Nanobody mutations against HPr

The target is HPr, the phosphocarrier protein of the phosphotransferase system, from Bacillota.

Target sequence: MKELQYVIKDSAGIHARPAGLLVKKAAEFSSKITLKKDGKSADARRLFAIMGLGAKQGENLTIEIDGADEDAAAEAFQAFLAENL

Starting nanobody (numbered sequentially, without an antibody scheme): EVQLVESGGGLVQPGGSLRLSCAASGRTLGTYEMGWYRQAPGKGRELVAGISSDTGAKGYADSVKGRFTISRDNAKNTLYLQMNSLRPEDTAVYYCAFIDTYPAGGRYKLVVYWGQGTLVTVSS

Structure prediction before any mutation:
């Protein structure tokens, strides 16, 4: 299992556009990818669950990645988060 | 197979309200999401609002936050969209979507089932 920590920079948080891009990125991997914030969790393949986290600028997001391709997924997600959130 | 039947569209004045309904039937395996998308003439289909079946988490497009409210009746498997303070820019065909994700071929496959749409026209 891999775990990432990311502080959100986007002024609108995880809104519809970055949420949609995140779902597409997550679907590229076989690993289970879970986003966590303040005790809530969302499967990274589920658009409305992600948006419903209510993640805002300045908040810390935990990304758990578990599967056969977890190393590749973690690398891709680090780049995705830096570029889009 | 999932079947979706939308209703509640119509002609309304700016500032008015409408309530859309989407009844879902057929096979519903696992966890899923339901939502509303819309397509204005000459434009692409865009997200409006949605809800997760397992957690009840809701998401809204920025353009509708504070004006639209999504809800679901789990017993009837029916999704609702309450649209208030309607603007001419909200004019579109509104589509119900049922979104499912399942493992396939070493990754995940996302499948979206669409209704036939219900027209909402906001005009003086």
């Amino acid at each position: 299992m891999k775990e990432l920590q990311y502080v959100i920079k986007d002024s609108a948080g995880i809104h519809a556009r970055p949420a949609g891009l995140l779902v597409k990125k997550a679907a590229e991997f076989s690993s289970k990818i879970t986003l966590k914030k303040d005790g809530k969790s969302a499967d990274a393949r589920r658009l409305f669950a992600i948006m419903g986290l209510g993640a805002k600028q300045g908040e810390n997001l935990t990304i758990e990645i578990d599967g056969a391709d977890e190393d590749a997924a973690a690398e891709a997600f680090q780049a995705f988060l830096a570029e889009n959130l | 197979e999932v079947q979706l039947v939308e209703s509640g569209g119509g002609l309304v004045q700016p500032g008015g309200s409408l309530r859309l309904s989407c009844a879902a039937s057929g096979r519903t395996l696992g966890t899923y999401e339901m939502g509303w998308y819309r397509q204005a003439p000459g434009k692409g289909r865009e997200l409006v609002a949605g809800i997760s079946s397992d957690t009840g988490a809701k998401g809204y497009a920025d353009s509708v936050k504070g004006r639209f409210t999504i809800s679901r009746d789990n017993a009837k498997n029916t999704l609702y969209l309450q649209m208030n303070s309607l603007r001419p820019e909200d004019t579109a065909v509104y589509y119900c979507a049922f979104i499912d994700t399942y493992p396939a071929g070493g990754r995940y496959k996302l499948v979206v089932y669409w209704g036939q749409g219900t027209l909402v026209t906001v005009s003086s």

Every structure and binding effect described here is a computed prediction rather than a measurement.

Mutant 1. The mutations are T31->V/K58->T/L110->W, and predicted binding worsens. In CDR1, valine keeps the backbone hydrogen bond to target R46 but lacks the hydroxyl for threonine's other bond. Position 58 stays marginal, while the larger W110 in CDR3 settles against target V23. The binder's framework L47 also loses contact with the target's L47. These losses may outweigh the gain, and the starting sequence remains the working design.

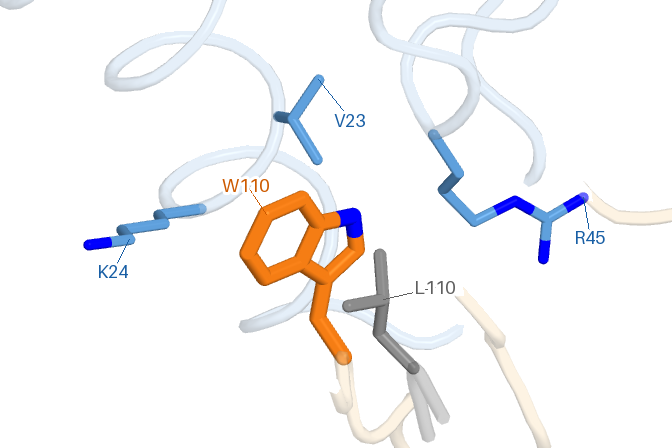
L110->W near target V23, K24 and R45, with the old side chain gray, the new one orange and target residues blue. In every panel, a dashed line is a polar contact in that particular model; the description keeps to bonds found in a majority of the models.

Mutant 2. With S52->P/D54->P, the binder is predicted to bind far more weakly than the working design. Both CDR2 residues originally graze target R46, and S52 also skirts target F48 and A49. The mutant has no reliable placement on HPr. Two prolines restrict the backbone and remove amide hydrogens, so they may distort the loop.

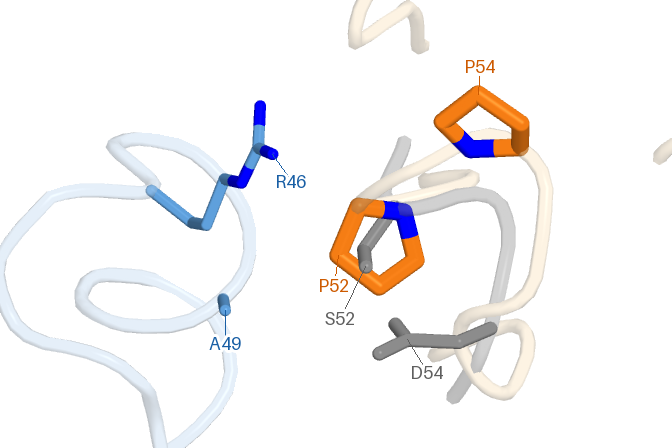
S52->P/D54->P with target R46 and A49.

Mutant 3. Per the model, T31->R/D100->S probably enhances recognition of the target. R31 gives up threonine's hydrogen bonds to target R46, but lies along that residue and reaches target D43 to form a salt bridge. The bridge may offset having two positive charges close together. Position 100 in CDR3 makes no lasting contact as either residue, though an indirect effect is possible. The working design takes both mutations.

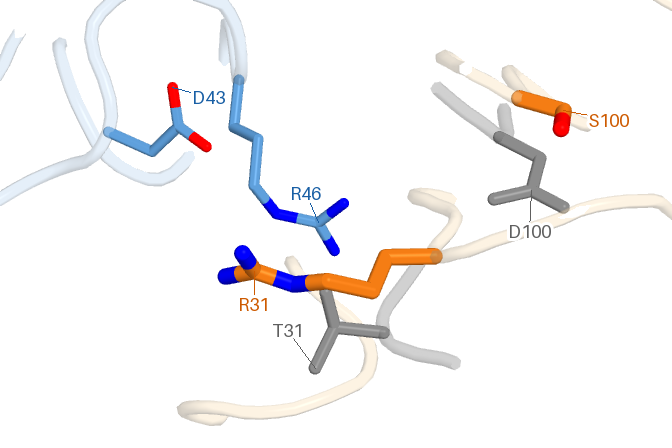
T31->R/D100->S with target D43 and R46.

Mutant 4. A57->F/T101->I appears, in the prediction, to impair binding. In CDR2, A57 only brushes target F48 and A49, whereas the phenylalanine ring rests against target K40 and A49. Position 101 in CDR3 contacts target R45 as either residue, but binder Y108 loses its contact with target S30. The added bulk may shift CDR3, and neither mutation is kept.

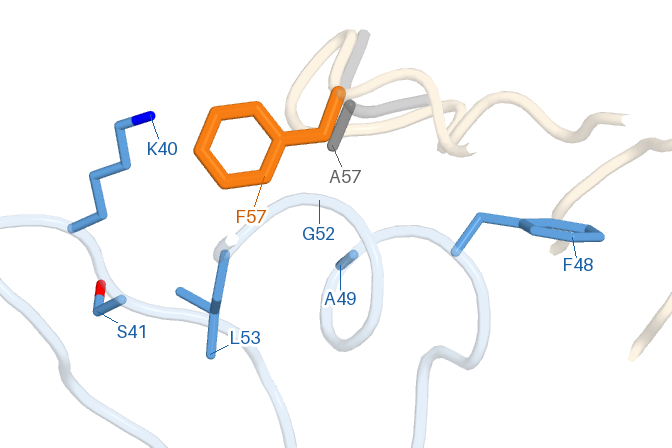
A57->F with target K40, F48, A49 and G52.

Mutant 5. The sequence containing I51->L/R107->Q is expected to bind much more loosely. Position 51 in CDR2 stays at the fringe of target F48. In CDR3, R107 leans on target E28, while glutamine only skims target A27, E28 and F29. Losing a positive charge beside a glutamate is a plausible cost, although I51->L could also disturb the nanobody's own packing. The working design is unchanged.

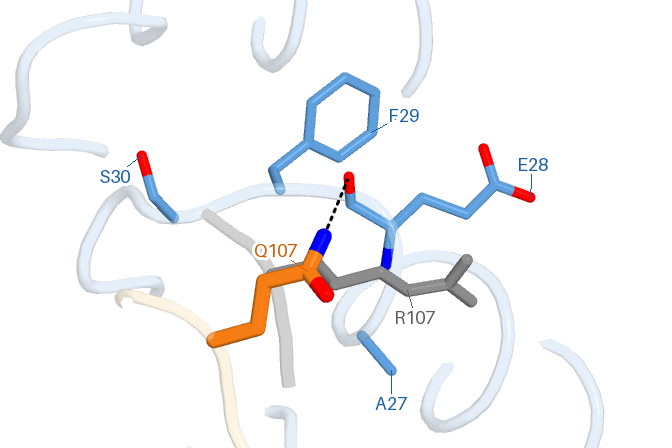
R107->Q with target A27, E28, F29 and S30.

Mutant 6. S52->F/G106->T is predicted to lower affinity sharply. In the working design, S52 now hydrogen-bonds to target R46, and G106 in CDR3 passes lightly over target F29, S30 and D69. The mutant yields no trustworthy complex. Phenylalanine cannot make serine's bond and may crowd the site, while threonine could restrict a turn that relies on glycine.

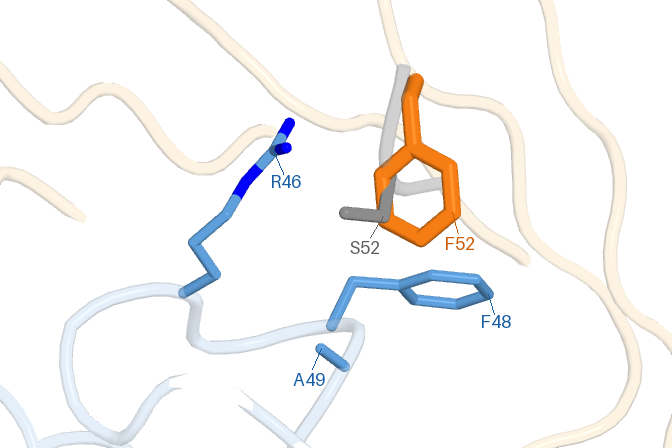
S52->F with target R46, F48 and A49.

Mutant 7. Here the mutations are T101->L/Y108->M, and computed binding worsens greatly. Both original CDR3 residues lie against target R45. Y108 also covers target A27 and S30, and its backbone hydrogen-bonds to that of A27. The mutant's position on HPr is uncertain. Flexible methionine may substitute poorly for a flat ring, and leucine changes the other R45 contact at the same time.

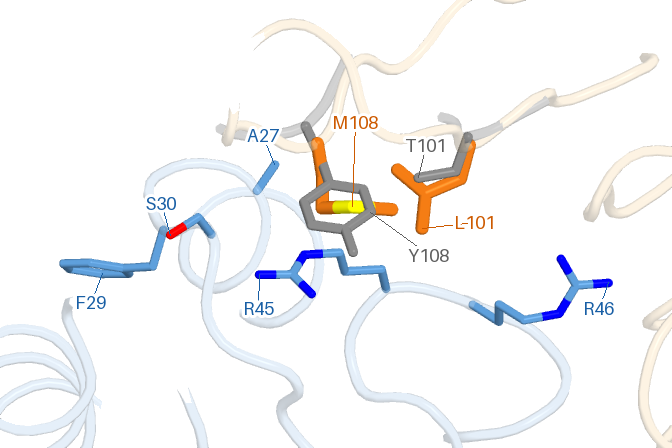
T101->L/Y108->M laid onto the earlier design's pose, with target A27, S30, R45 and R46.

Mutant 8. The S52->Y/G106->D binder is modelled as binding far more weakly than the working design, with no dependable docking. Tyrosine has a hydroxyl, but holds it much farther out than the serine that bonds to target R46. Aspartate at 106 could also bring negative charge near target D69. Like mutant 6, this changes both positions, so their effects cannot be separated.

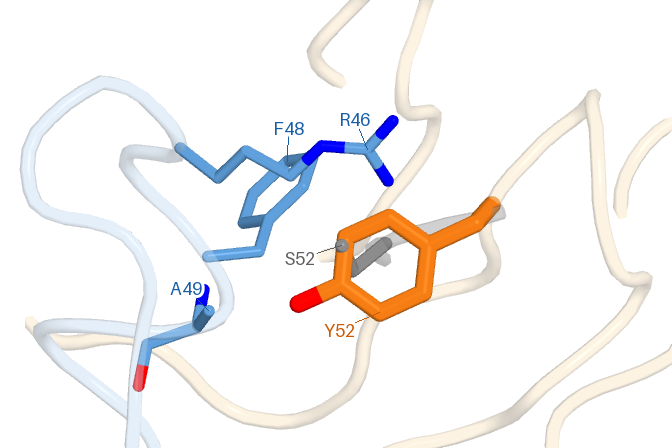
S52->Y with target R46, F48 and A49.

Mutant 9. According to the model, R31->V/E33->D probably impairs recognition severely, leaving the binding mode unresolved. Valine cannot form the salt bridge to target D43. E33 in CDR1 fits against target R46, L47 and F48 and hydrogen-bonds to the backbone of target L47, F48 and A49. Aspartate keeps the charge but is one carbon shorter, so it may fall short of those amides.

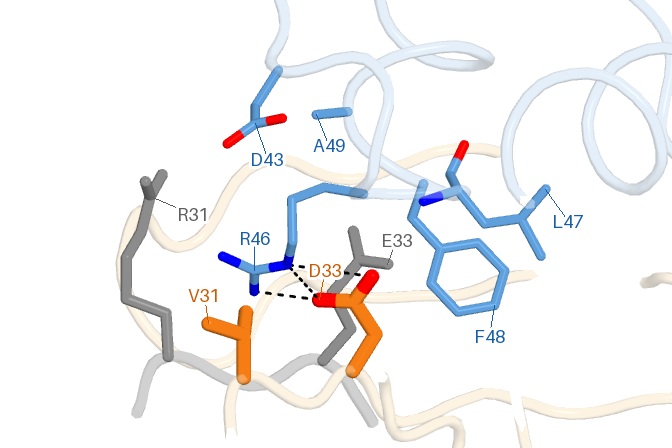
R31->V/E33->D with target D43, R46, L47, F48 and A49.

Mutant 10. Y32->F/Y108->R appears to weaken predicted binding greatly, and no clear complex emerges. Y32 in CDR1 bonds to target R46 through its backbone, which phenylalanine could in principle still do. Arginine at 108 is the likelier problem, since it replaces a ring lying against target R45 with a charge that R45 would repel.

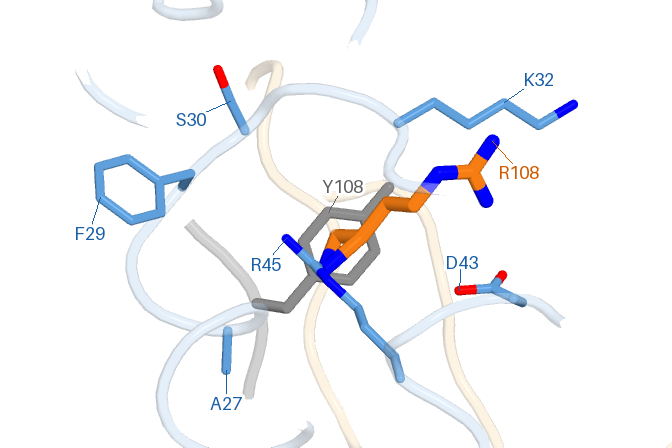
Y108->R with target A27, S30, D43 and R45.

Mutant 11. The sequence containing G35->D/S52->G is computed to bind much more loosely, without a convincing placement. G35, at the end of CDR1, just touches target F48, and aspartate would put a charge beside that hydrophobic ring. Glycine at 52 removes the hydroxyl available to target R46. Either change could account for the loss.

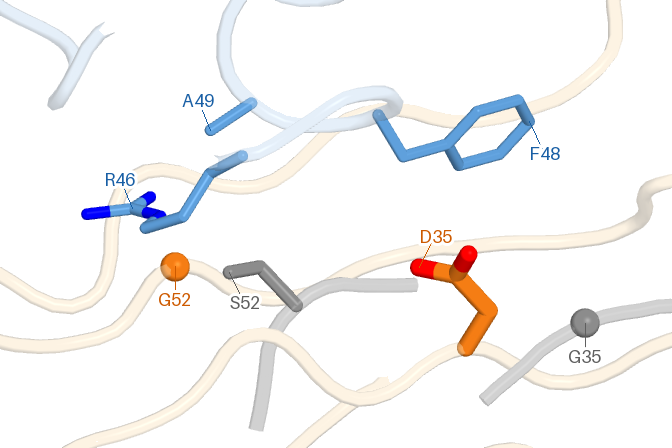
G35->D/S52->G with target R46, F48 and A49.

Mutant 12. Y32->F/E33->H/A57->L is classed by the prediction as strongly affinity-lowering. The complex is too uncertain to show new contacts. The backbone bond from position 32 to target R46 needs no particular side chain, and A57 is peripheral to target F48 and A49. The main suspect is therefore histidine, which cannot reproduce the way E33's carboxylate engages the backbone of target L47 to A49.

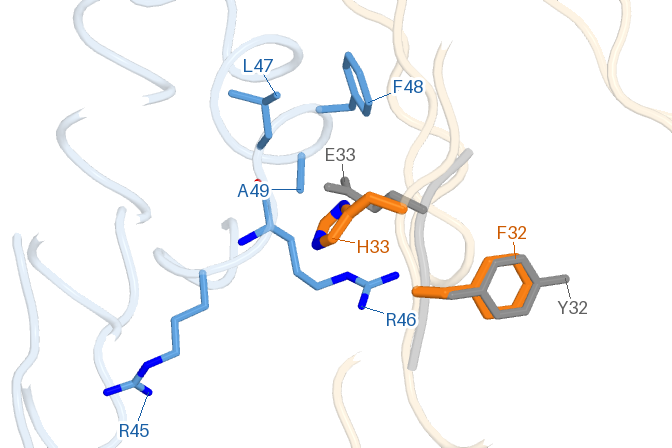
Y32->F/E33->H laid onto the earlier design's pose, with target R46, L47, F48 and A49.

Mutant 13. This mutant carries R31->W/Y108->W, and predicted binding worsens markedly. Tryptophan at 31 cannot pair with target D43 as arginine does. At 108 it preserves aromatic character, but its double ring may not fit tyrosine's place against target A27, S30 and R45. With no reliable structure for the complex, both explanations remain open.

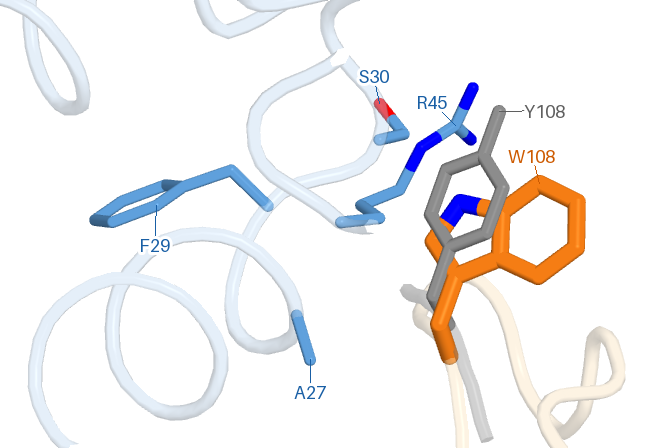
Y108->W with target A27, F29, S30 and R45.

Mutant 14. With G50->S/Y108->F/L110->V, the binder is expected to bind far more weakly than the working design, and its orientation is undetermined. G50 in CDR2 and L110 make only glancing contact with target F48 and V23, respectively, and Y108 loses just its hydroxyl. The old contacts do not readily explain so large a drop, though serine might take up room that target F48 needs.

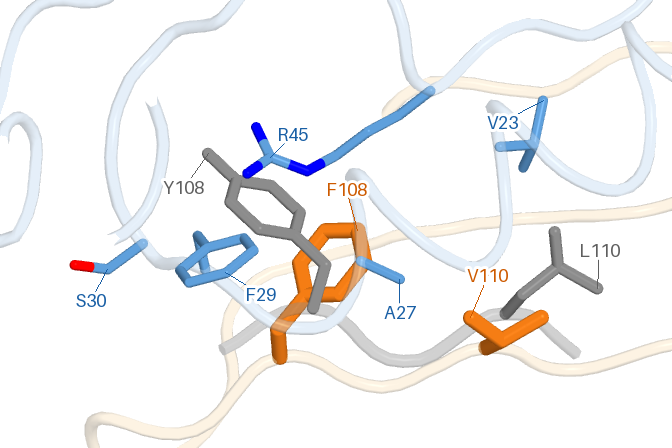
Y108->F/L110->V laid onto the earlier design's pose, with target V23, A27, S30 and R45.

Mutant 15. Per the model, R31->W/Y108->E probably does major harm to recognition, with no well-defined binding mode. Glutamate could in principle pair with target R45, but it lacks the broad ring that spans target A27, S30 and R45. This mutant shares R31->W with mutant 13, so losing the bridge to target D43 may contribute to both results.

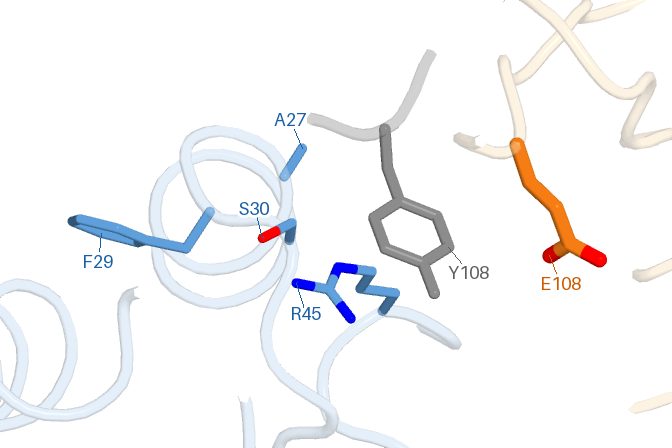
Y108->E laid onto the earlier design's pose, with target A27, F29, S30 and R45.

Mutant 16. S53->F/G59->K appears to impair modelled binding heavily, and the nanobody cannot be placed with confidence. In CDR2, S53 lightly touches target R46, and G59 borders target F48 and M51. Lysine would bring a long, charged side chain to that nonpolar patch, while phenylalanine could crowd target R46.

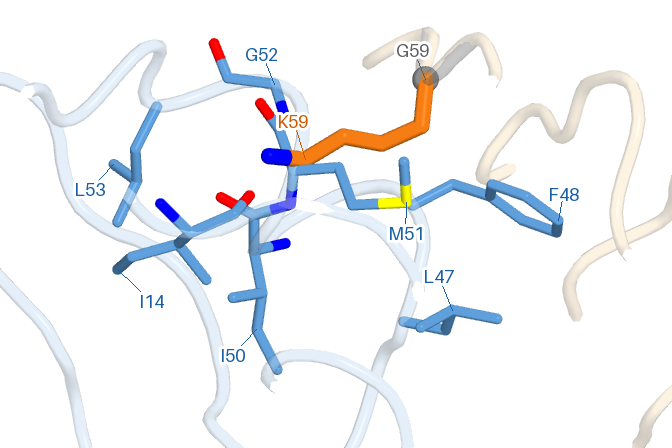
G59->K laid onto the earlier design's pose, with target L47, F48, M51 and G52.

Mutant 17. The sequence containing E33->D/S52->V is predicted to bind much more loosely and gives no credible complex. The shorter acid again puts the bonds to the backbone of target L47 to A49 at risk, and valine cannot replace serine's bond to target R46. Two neighboring polar anchors may thus be weakened together. The working design is still mutant 3.

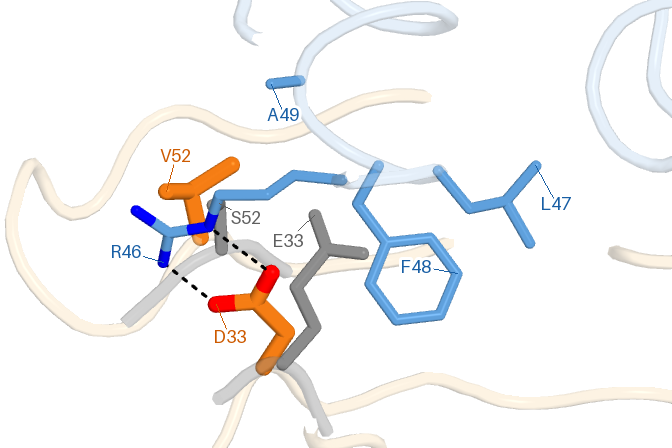
E33->D/S52->V with target R46, L47, F48 and A49.

Mutant 18. Y32->H/G59->V is predicted to enhance affinity. H32 loses the backbone bond to target R46 and only grazes it, but V59 now sits against target F48 and M51, which glycine hardly reached. Elsewhere, binder S52 gains contact with target F48, and binder T101 hydrogen-bonds to the backbone of target R45. A compact nonpolar side chain seems to suit position 59, unlike the lysine of mutant 16, though neither is tested alone. Both mutations enter the working design.

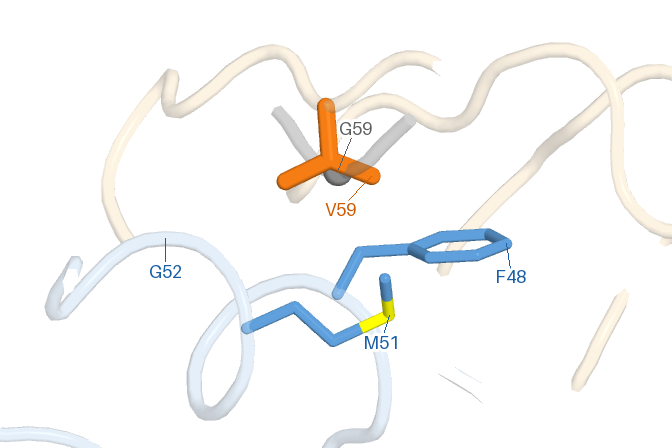
G59->V with target F48, M51 and G52.

Mutant 19. The mutations are H32->E/S52->D/I99->L, and predicted binding improves. Position 32 remains at the edge of target R46. D52 keeps serine's contacts with target F48 and A49 and adds a salt bridge to R46, which none of the earlier replacements at 52 could make. In CDR3, L99 touches target L47 as well as the F48 that isoleucine contacted, and binder L110 gains contacts with target K24 and A27. Charge pairing and fuller hydrophobic packing probably both help, and all three mutations are kept.

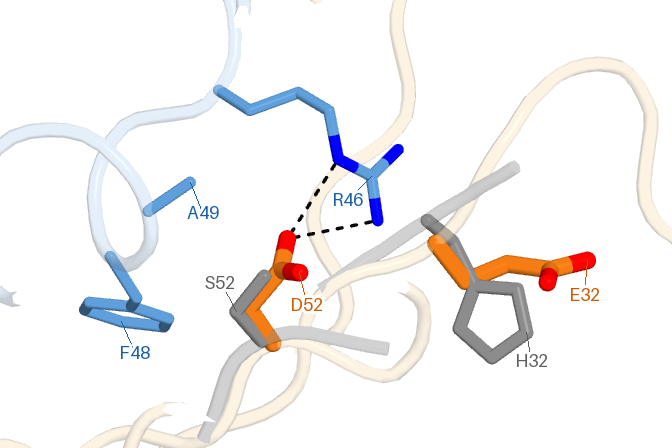
H32->E/S52->D with target R46, F48 and A49.

The best design overall is mutant 19, which carries T31->R/Y32->E/S52->D/G59->V/I99->L/D100->S relative to the start. Its interface is modelled with confidence, and its predicted binding is far better than that of the starting nanobody.

Final sequence: EVQLVESGGGLVQPGGSLRLSCAASGRTLGREEMGWYRQAPGKGRELVAGIDSDTGAKVYADSVKGRFTISRDNAKNTLYLQMNSLRPEDTAVYYCAFLSTYPAGGRYKLVVYWGQGTLVTVSS

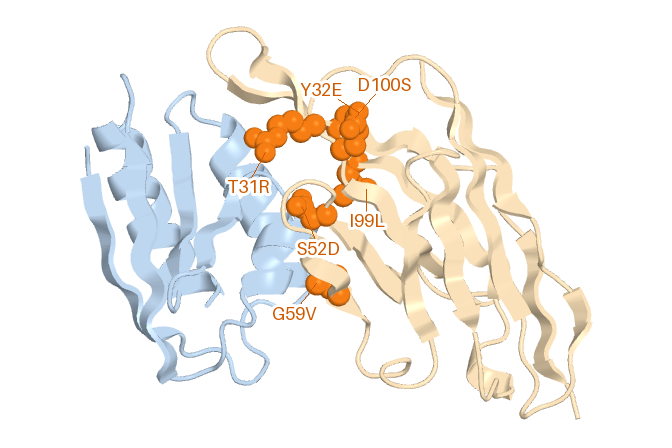
The whole final complex, with the target pale blue, the binder pale orange and side chains that differ from the start as orange spheres.

The predictions favor a binder that covers the target's helical L47, F48 and M51 with hydrophobic side chains and meets the adjacent R46 with acids. Binder Y37, L47, V59 and L99 supply the nonpolar surface, while D52 and D54 form the salt bridges. Binder E33 holds the backbone of target L47 to A49, and glutamate's reach seems important there. Binder R31 remains close to target R46 but no longer bridges to D43, so its value in the final design is less certain.

On the neighboring surface, the predictions favor keeping CDR3's T101 against target R45, positively charged R107 against target E28, tyrosine at 108 across target A27, S30 and R45, and nonpolar L110 against target V23, K24 and A27.

They disfavor replacing binder E33 or Y108, putting proline, glycine, valine or an aromatic ring at binder position 52, and placing charges at binder positions 35 or 59 beside target F48. Every mutant combines several mutations, so these preferences are inferred from patterns across mutants and from the modelled contacts.